Interviewer: The target is a thioesterase domain-containing protein from Burkholderiales.

Target sequence: MQEPISEKSLFAMIANGRLPIPPAARLLGLEVVGATRGTVSLSFNADKAFLNPAGKVQGGMLSAMLDEAMSIATLTSLDQGEHALTMEMKVQFIAAAREGAIRAEGRLIALGDRVAFVEADLLQEGKLIAKGNTTLLVRTSKTSV

Starting minibinder: EATEEEIKEVEERARRAAEFVKKNPEITEAYAFVRLPPAKLSKNPEKFKKILEKALREAGVKDPKVTIVPRPDLGENERYFVVYLPKKN

The two are predicted to dock like this:
């Protein structure tokens, strides 16, 4: 069953300009390639500042991209007034990543009343560079109207 | 006026959005965000909306709905095209 993304979700409110793009997403160079309920395709940009001394993207920066992708995938399935907080995240670093564009594919696996299980992959030039899974706490925003 | 390169950038983003829809054939609706290339192009958003709509249709998206969204959080005259990709009945 495919349902539309809620027009009152945090995802939709950012999309329609009612809320600003979060600073962390801007730092990571986020662009949304596509989003539907429970699934997102994103593009990030690994800035030169993200590199370790060997010229490869720091694992922590890749982890942030995964976290963002999994959070956004969940936000596409949340209702008005809900948001998601990362409780824990596991990351597998598969291959080294270079400066430049990194694609992310996020997918909501299961959504309960207060918990979401989410997975994501990072790819660079078609090659899998990292995988993540996370448990998110779903919370109701007090500023929601 | 838009350069040939700027138009190709918008068309490439349209193709990426269309690929997302094709990879998820069971979806009924999708969102795609298409950022306007350079800020000076956002001064004529209706022209680029038409270019984007044409490119989406050519890439196989039926009845794309494109909304021009001001993004003052990104800077003066910054805009996103937010594309709503409903499946036809």
């Amino acid at each position: 069953m495919q349902e539309p993304i809620s027009e009152k979700s945090l995802f939709a409110m950012i999309a329609n300009g009612r809320l600003p793009i979060p600073p962390a997403a801007r730092l990571l160079g986020l662009e949304v390639v596509g989003a539907t309920r429970g699934t997102v395709s994103l593009s990030f940009n690994a800035d030169k500042a993200f590199l370790n001394p060997a010229g490869k993207v720091q694992g922590g920066m890749l982890s942030a991209m995964l976290d963002e992708a999994m959070s956004i995938a969940t936000l596409t399935s949340l209702d008005q007034g809900e948001h998601a907080l990362t409780m824990e995240m596991k990351v597998q670093f598969i291959a080294a990543a270079r400066e430049g564009a990194i694609r992310a594919e996020g997918r909501l696996i299961a959504l309960g009343d207060r918990v979401a299980f989410v997975e994501a992959d990072l790819l660079q030039e078609g090659k899998l560079i990292a995988k993540g899974n996370t448990t998110l706490l779903v919370r109701t925003s007090k500023t929601s109207v | 006026e838009a350069t040939e390169e700027e138009i190709k950038e918008v068309e490439e983003r349209a193709r990426r959005a269309a690929e997302f829809v094709k990879k998820n054939p069971e979806i009924t609706e999708a969102y795609a965000f298409v950022r306007l290339p350079p800020a000076k192009l956002s001064k004529n958003p209706e022209k680029f909306k038409k270019i984007l709509e044409k490119a989406l249709r050519e890439a196989g998206v039926k009845d794309p709905k494109v909304t021009i969204v001001p993004r003052p959080d990104l800077g003066e005259n910054e805009r996103y095209f937010v594309v709503y990709l409903p499946k036809k009945n």

Designer: Every structure and binding outcome here is computed rather than measured.

Interviewer: Binder loop residue D73 rests against target P20 and hydrogen-bonds with target I21 and R26. What does D73I do?

Designer: It is predicted to weaken binding, and the binder has no reliable placement. Isoleucine probably cannot replace aspartate's hydrogen bond to the I21 backbone.

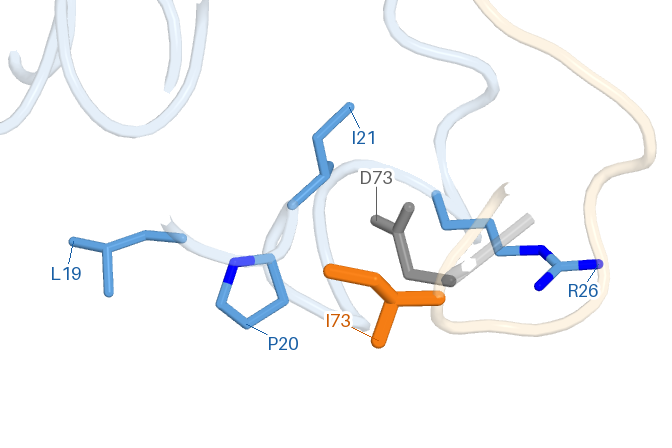
D73I near target L19, P20, I21 and R26, with the old side chain gray, the new one orange and target residues blue. Only one of the repeated predictions is pictured each time, with dashes for its possible hydrogen bonds; the description keeps to bonds found in a majority of the models.

Interviewer: And D73Y, at the same spot?

Designer: It comes out far behind in the prediction, again with uncertain placement. Tyrosine can hydrogen-bond, but likely reaches too far.

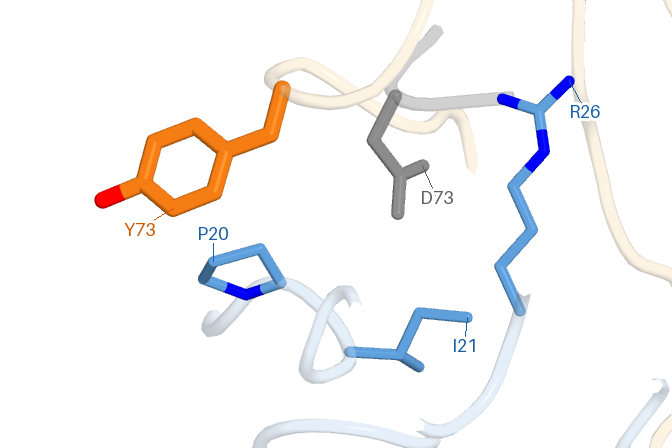
D73Y with target P20, I21 and R26.

Interviewer: Binder K23 has no lasting contact, and N24 grazes target T39. What about K23H with N24A?

Designer: Together they are predicted to destabilize the complex. H23 stays unengaged, A24 brushes target T36, and the strand pairing shifts. Neither swap can be blamed individually.

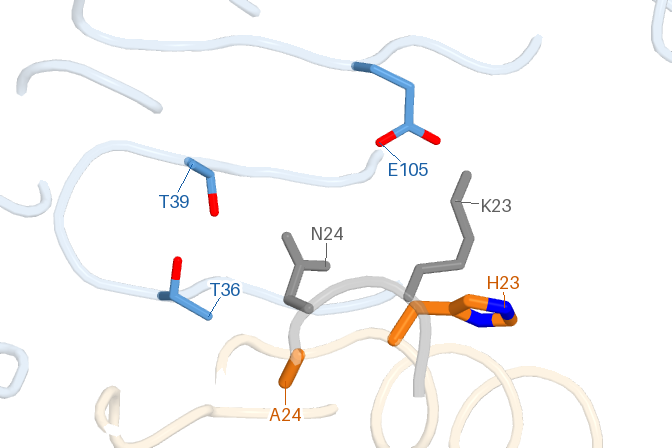
K23H and N24A with target T36, T39 and E105.

Interviewer: Binder loop residue R71 hydrogen-bonds to the backbone of target I14 and L19 and lies against I21. How does R71L fare?

Designer: It is predicted to weaken binding greatly, leaving no dependable binding mode. Leucine's side chain cannot donate hydrogen bonds, which probably costs an anchor.

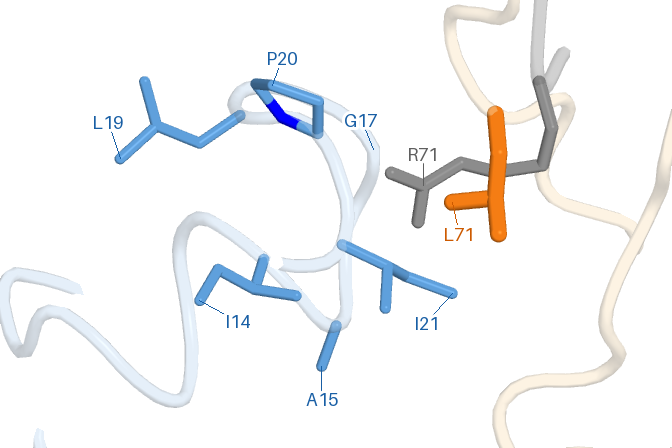
R71L with target I14, L19 and I21.

Interviewer: And R71K?

Designer: That also falls far behind in the prediction, without a clear placement. Charge alone seems insufficient: arginine's broad guanidinium group can bridge backbone oxygens more readily than lysine's single amine.

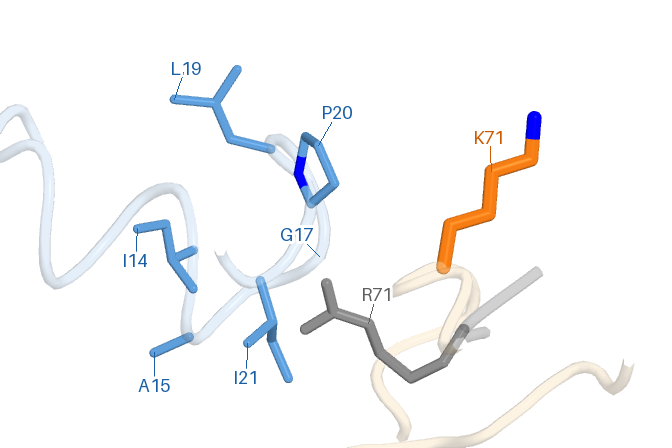
R71K with target I14, L19 and I21.

Interviewer: What about D73W, replacing the aspartate beside target P20 and I21?

Designer: It is predicted to destabilize the complex sharply, and the binder's position is unresolved. All three replacements suggest this site prefers a small hydrogen-bond acceptor.

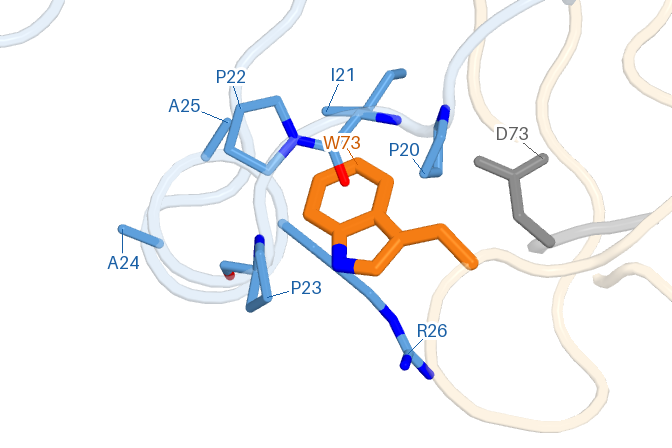
D73W with target P20, I21 and R26.

Interviewer: Binder R13, in the first helix, forms a salt bridge with target E31, while loop residue R35 has no consistent partner. What do R13Q and R35M do together?

Designer: The variant comes out behind in the prediction, with no trustworthy placement. Losing the salt bridge is a plausible cause, but either swap could contribute.

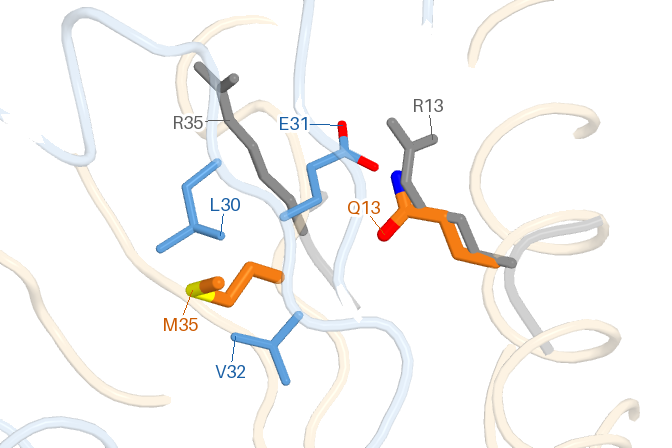
R13Q and R35M with target L30, E31 and V32.

Interviewer: What happens with N24R, where the binder's asparagine just skims target T39?

Designer: It is predicted to strengthen binding greatly and becomes the best design so far. R24 forms a salt bridge with target E105, and binder E26 and E29 gain hydrogen bonds to the backbone of target Q2 and I5. Arginine's reach probably secures this edge of the interface.

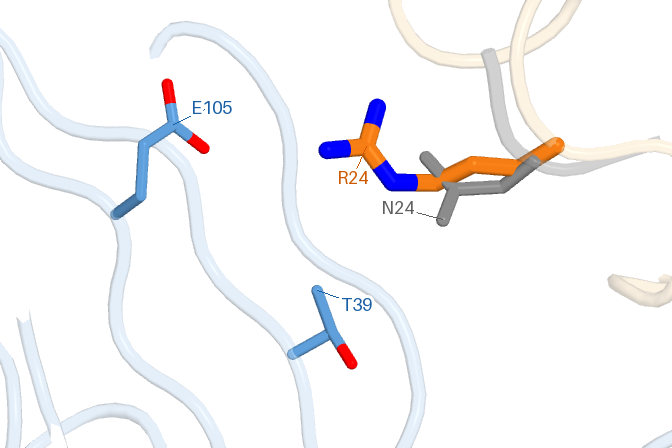
N24R with target T39 and E105.

Interviewer: With R24 in place, what about A32V? That alanine, on the binder's first strand, lightly touches target V32 and V33.

Designer: It is predicted to weaken binding. The valine only brushes target V33 and G34, while the strand pairing shifts and contacts with target M1 and Q2 are lost. Its branching may nudge the strand out of position.

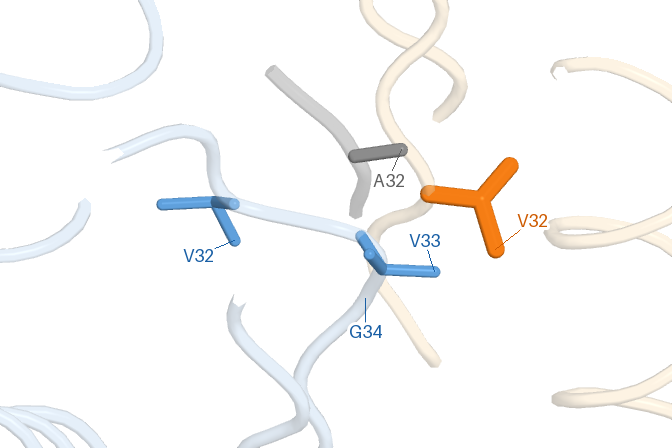
A32V with target V32, V33 and G34.

Interviewer: Binder R24 pairs with target E105. How does R24K compare?

Designer: The prediction puts it far behind. Lysine loses the salt bridge and only grazes target T36 and T39. Like asparagine and alanine, it seems to lack the necessary reach or geometry.

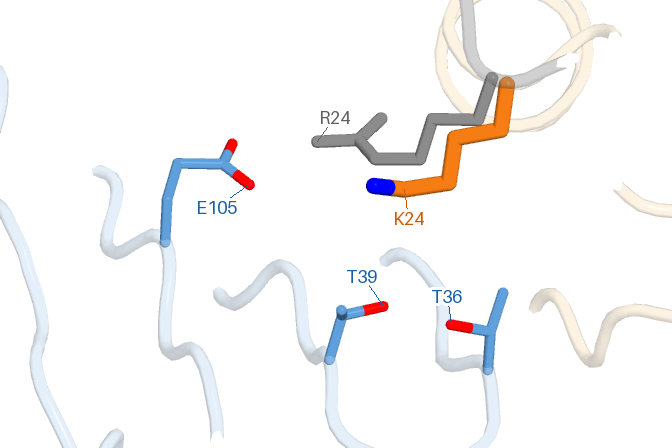
R24K with target T36, T39 and E105.

Interviewer: Binder R35 now sits near target R26, another positive charge. What does R35G do?

Designer: It is predicted to destabilize the complex substantially. Glycine makes no stable contact, and hydrogen bonds to target Q2 and I5 disappear. Added loop flexibility may outweigh any relief from repulsion, though the contacts don't settle it.

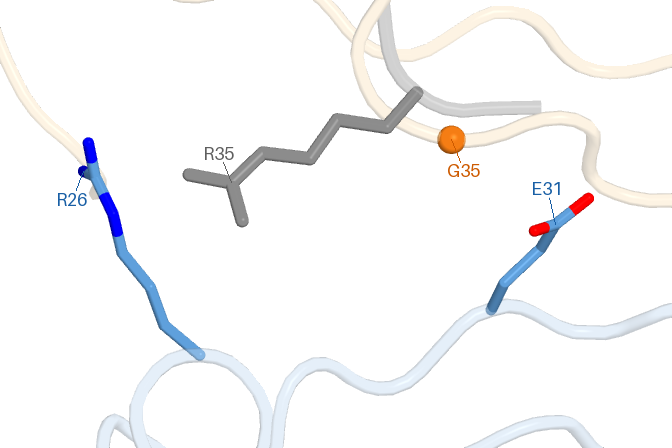
R35G with target R26 and E31.

Interviewer: Binder loop residue I27 leans on target T36. And I27Y?

Designer: It comes out far behind in the prediction. Tyrosine touches target Q2 as well as T36, but neighboring binder residues lose hydrogen bonds to both. The ring probably displaces the loop.

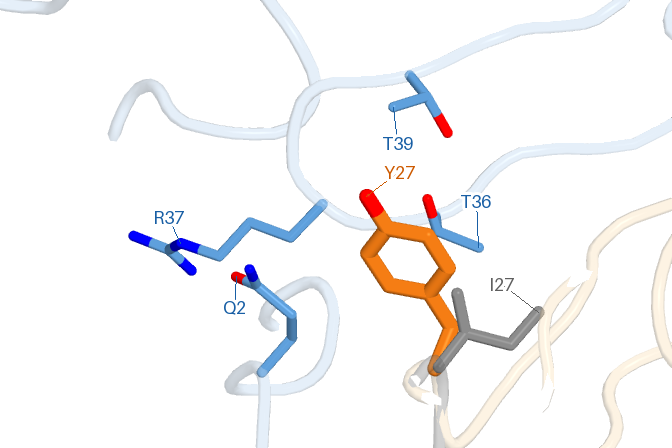
I27Y with target Q2 and T36.

Interviewer: Binder R16, in the first helix, has a salt bridge to target E31 and lies against V33. Binder A30 brushes target A35. What about R16Y with A30L?

Designer: The pair is predicted to weaken binding severely. Y16 only skims target V33 and R103, while L30 meets target G34. The lost salt bridge or a crowded strand could be responsible.

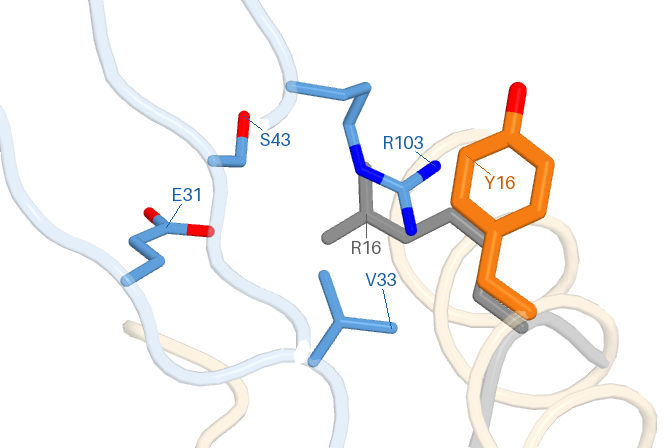
R16Y with target E31, V33 and R103.

Interviewer: Binder F33 nestles against target F11, A15 and V32. Binder L74 contacts target I21 and R26, with a backbone hydrogen bond to R26. How do F33L and L74I fare?

Designer: Together they come out ahead in the prediction, giving the new best design so far. Both keep their packing partners. I74 lacks that hydrogen bond, while binder V69 regains contact with target N16. The hydrophobic fit may be better, but the swaps cannot be separated.

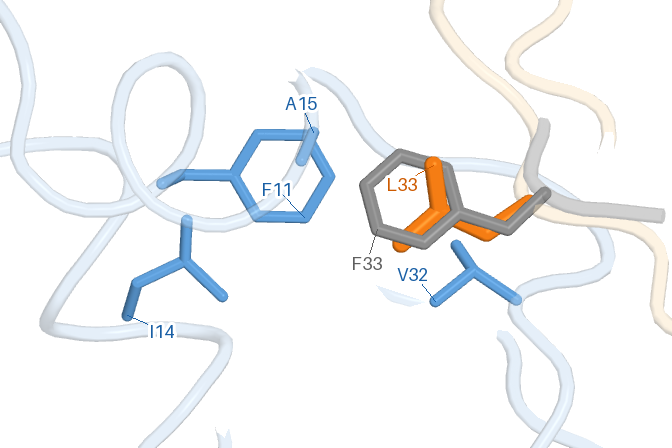
F33L with target F11, I14, A15 and V32.

Interviewer: On that design, what does A17M do? The binder's helical alanine just reaches target V33.

Designer: It is predicted to stabilize the complex and is kept. Methionine also only grazes V33, so direct contact doesn't explain the gain. Binder F20 and A32 add packing on target T39 and V33, while some other contacts fade, perhaps because the helix and strand settle differently.

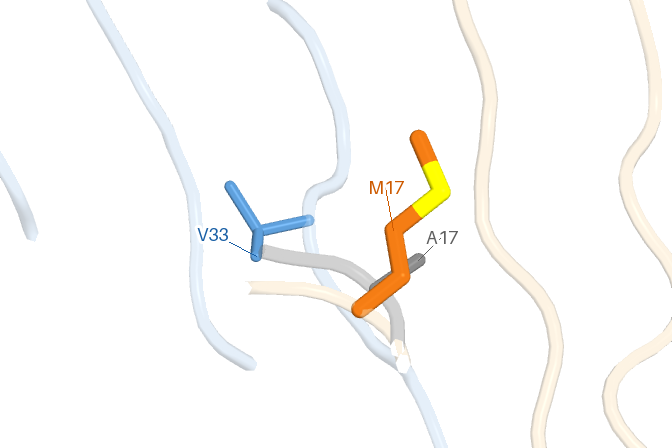
A17M with target V33.

Interviewer: Binder R13 still pairs with target E31. What about R13E?

Designer: It is predicted to weaken binding. Two negative charges now sit close together, likely turning attraction into repulsion.

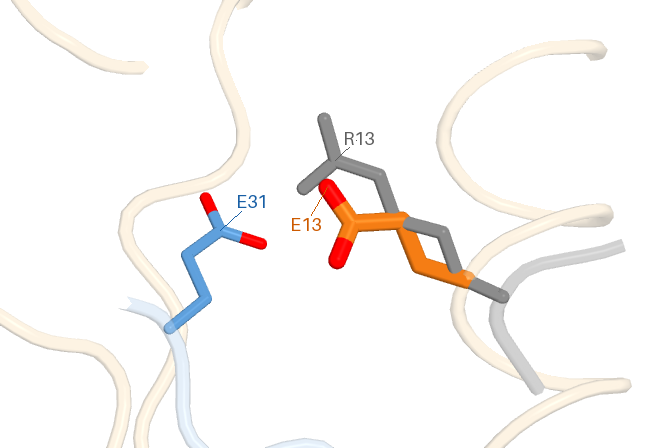
R13E with target E31.

Interviewer: Which design is best overall?

Designer: The one carrying A17M, N24R, F33L and L74I. It comes out far ahead of the start in the prediction, with a confidently modelled interface.

Final sequence: EATEEEIKEVEERARRMAEFVKKRPEITEAYALVRLPPAKLSKNPEKFKKILEKALREAGVKDPKVTIVPRPDIGENERYFVVYLPKKN

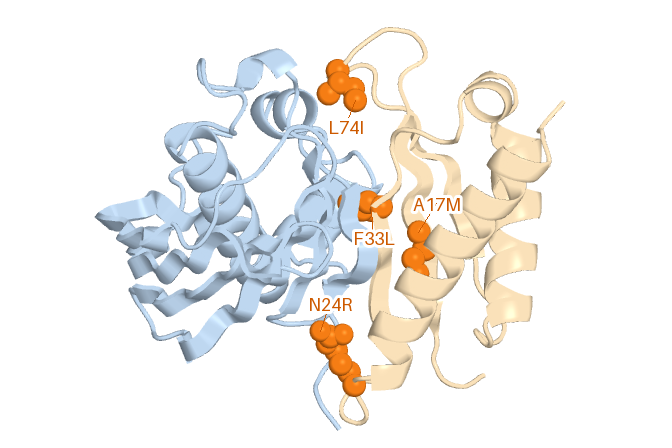
The final complex, with the target pale blue, the binder pale orange and changed side chains as orange spheres.

Interviewer: What does this target want from a binder?

Designer: The predictions favor a strand that pairs with the target's backbone at V32 and A35, using binder L33 and Y31, with a small residue between them. Hydrophobic side chains fill in around it: binder L33 against target F11, A15 and V32, binder F20 over target G34 to T36, and binder I74 on target I21.

They also favor specific polar anchors. Binder R71 and D73 hold the target's backbone at I14, L19 and I21, and binder R13 meets target E31. Arginine at binder position 24 brings the largest predicted gain, although its salt bridge to target E105 is not among the final model's contacts.

The predictions argue against lysine at binder positions 24 and 71, bulkier residues at 27, 32 and 73, glycine at 35, and a negative charge facing target E31.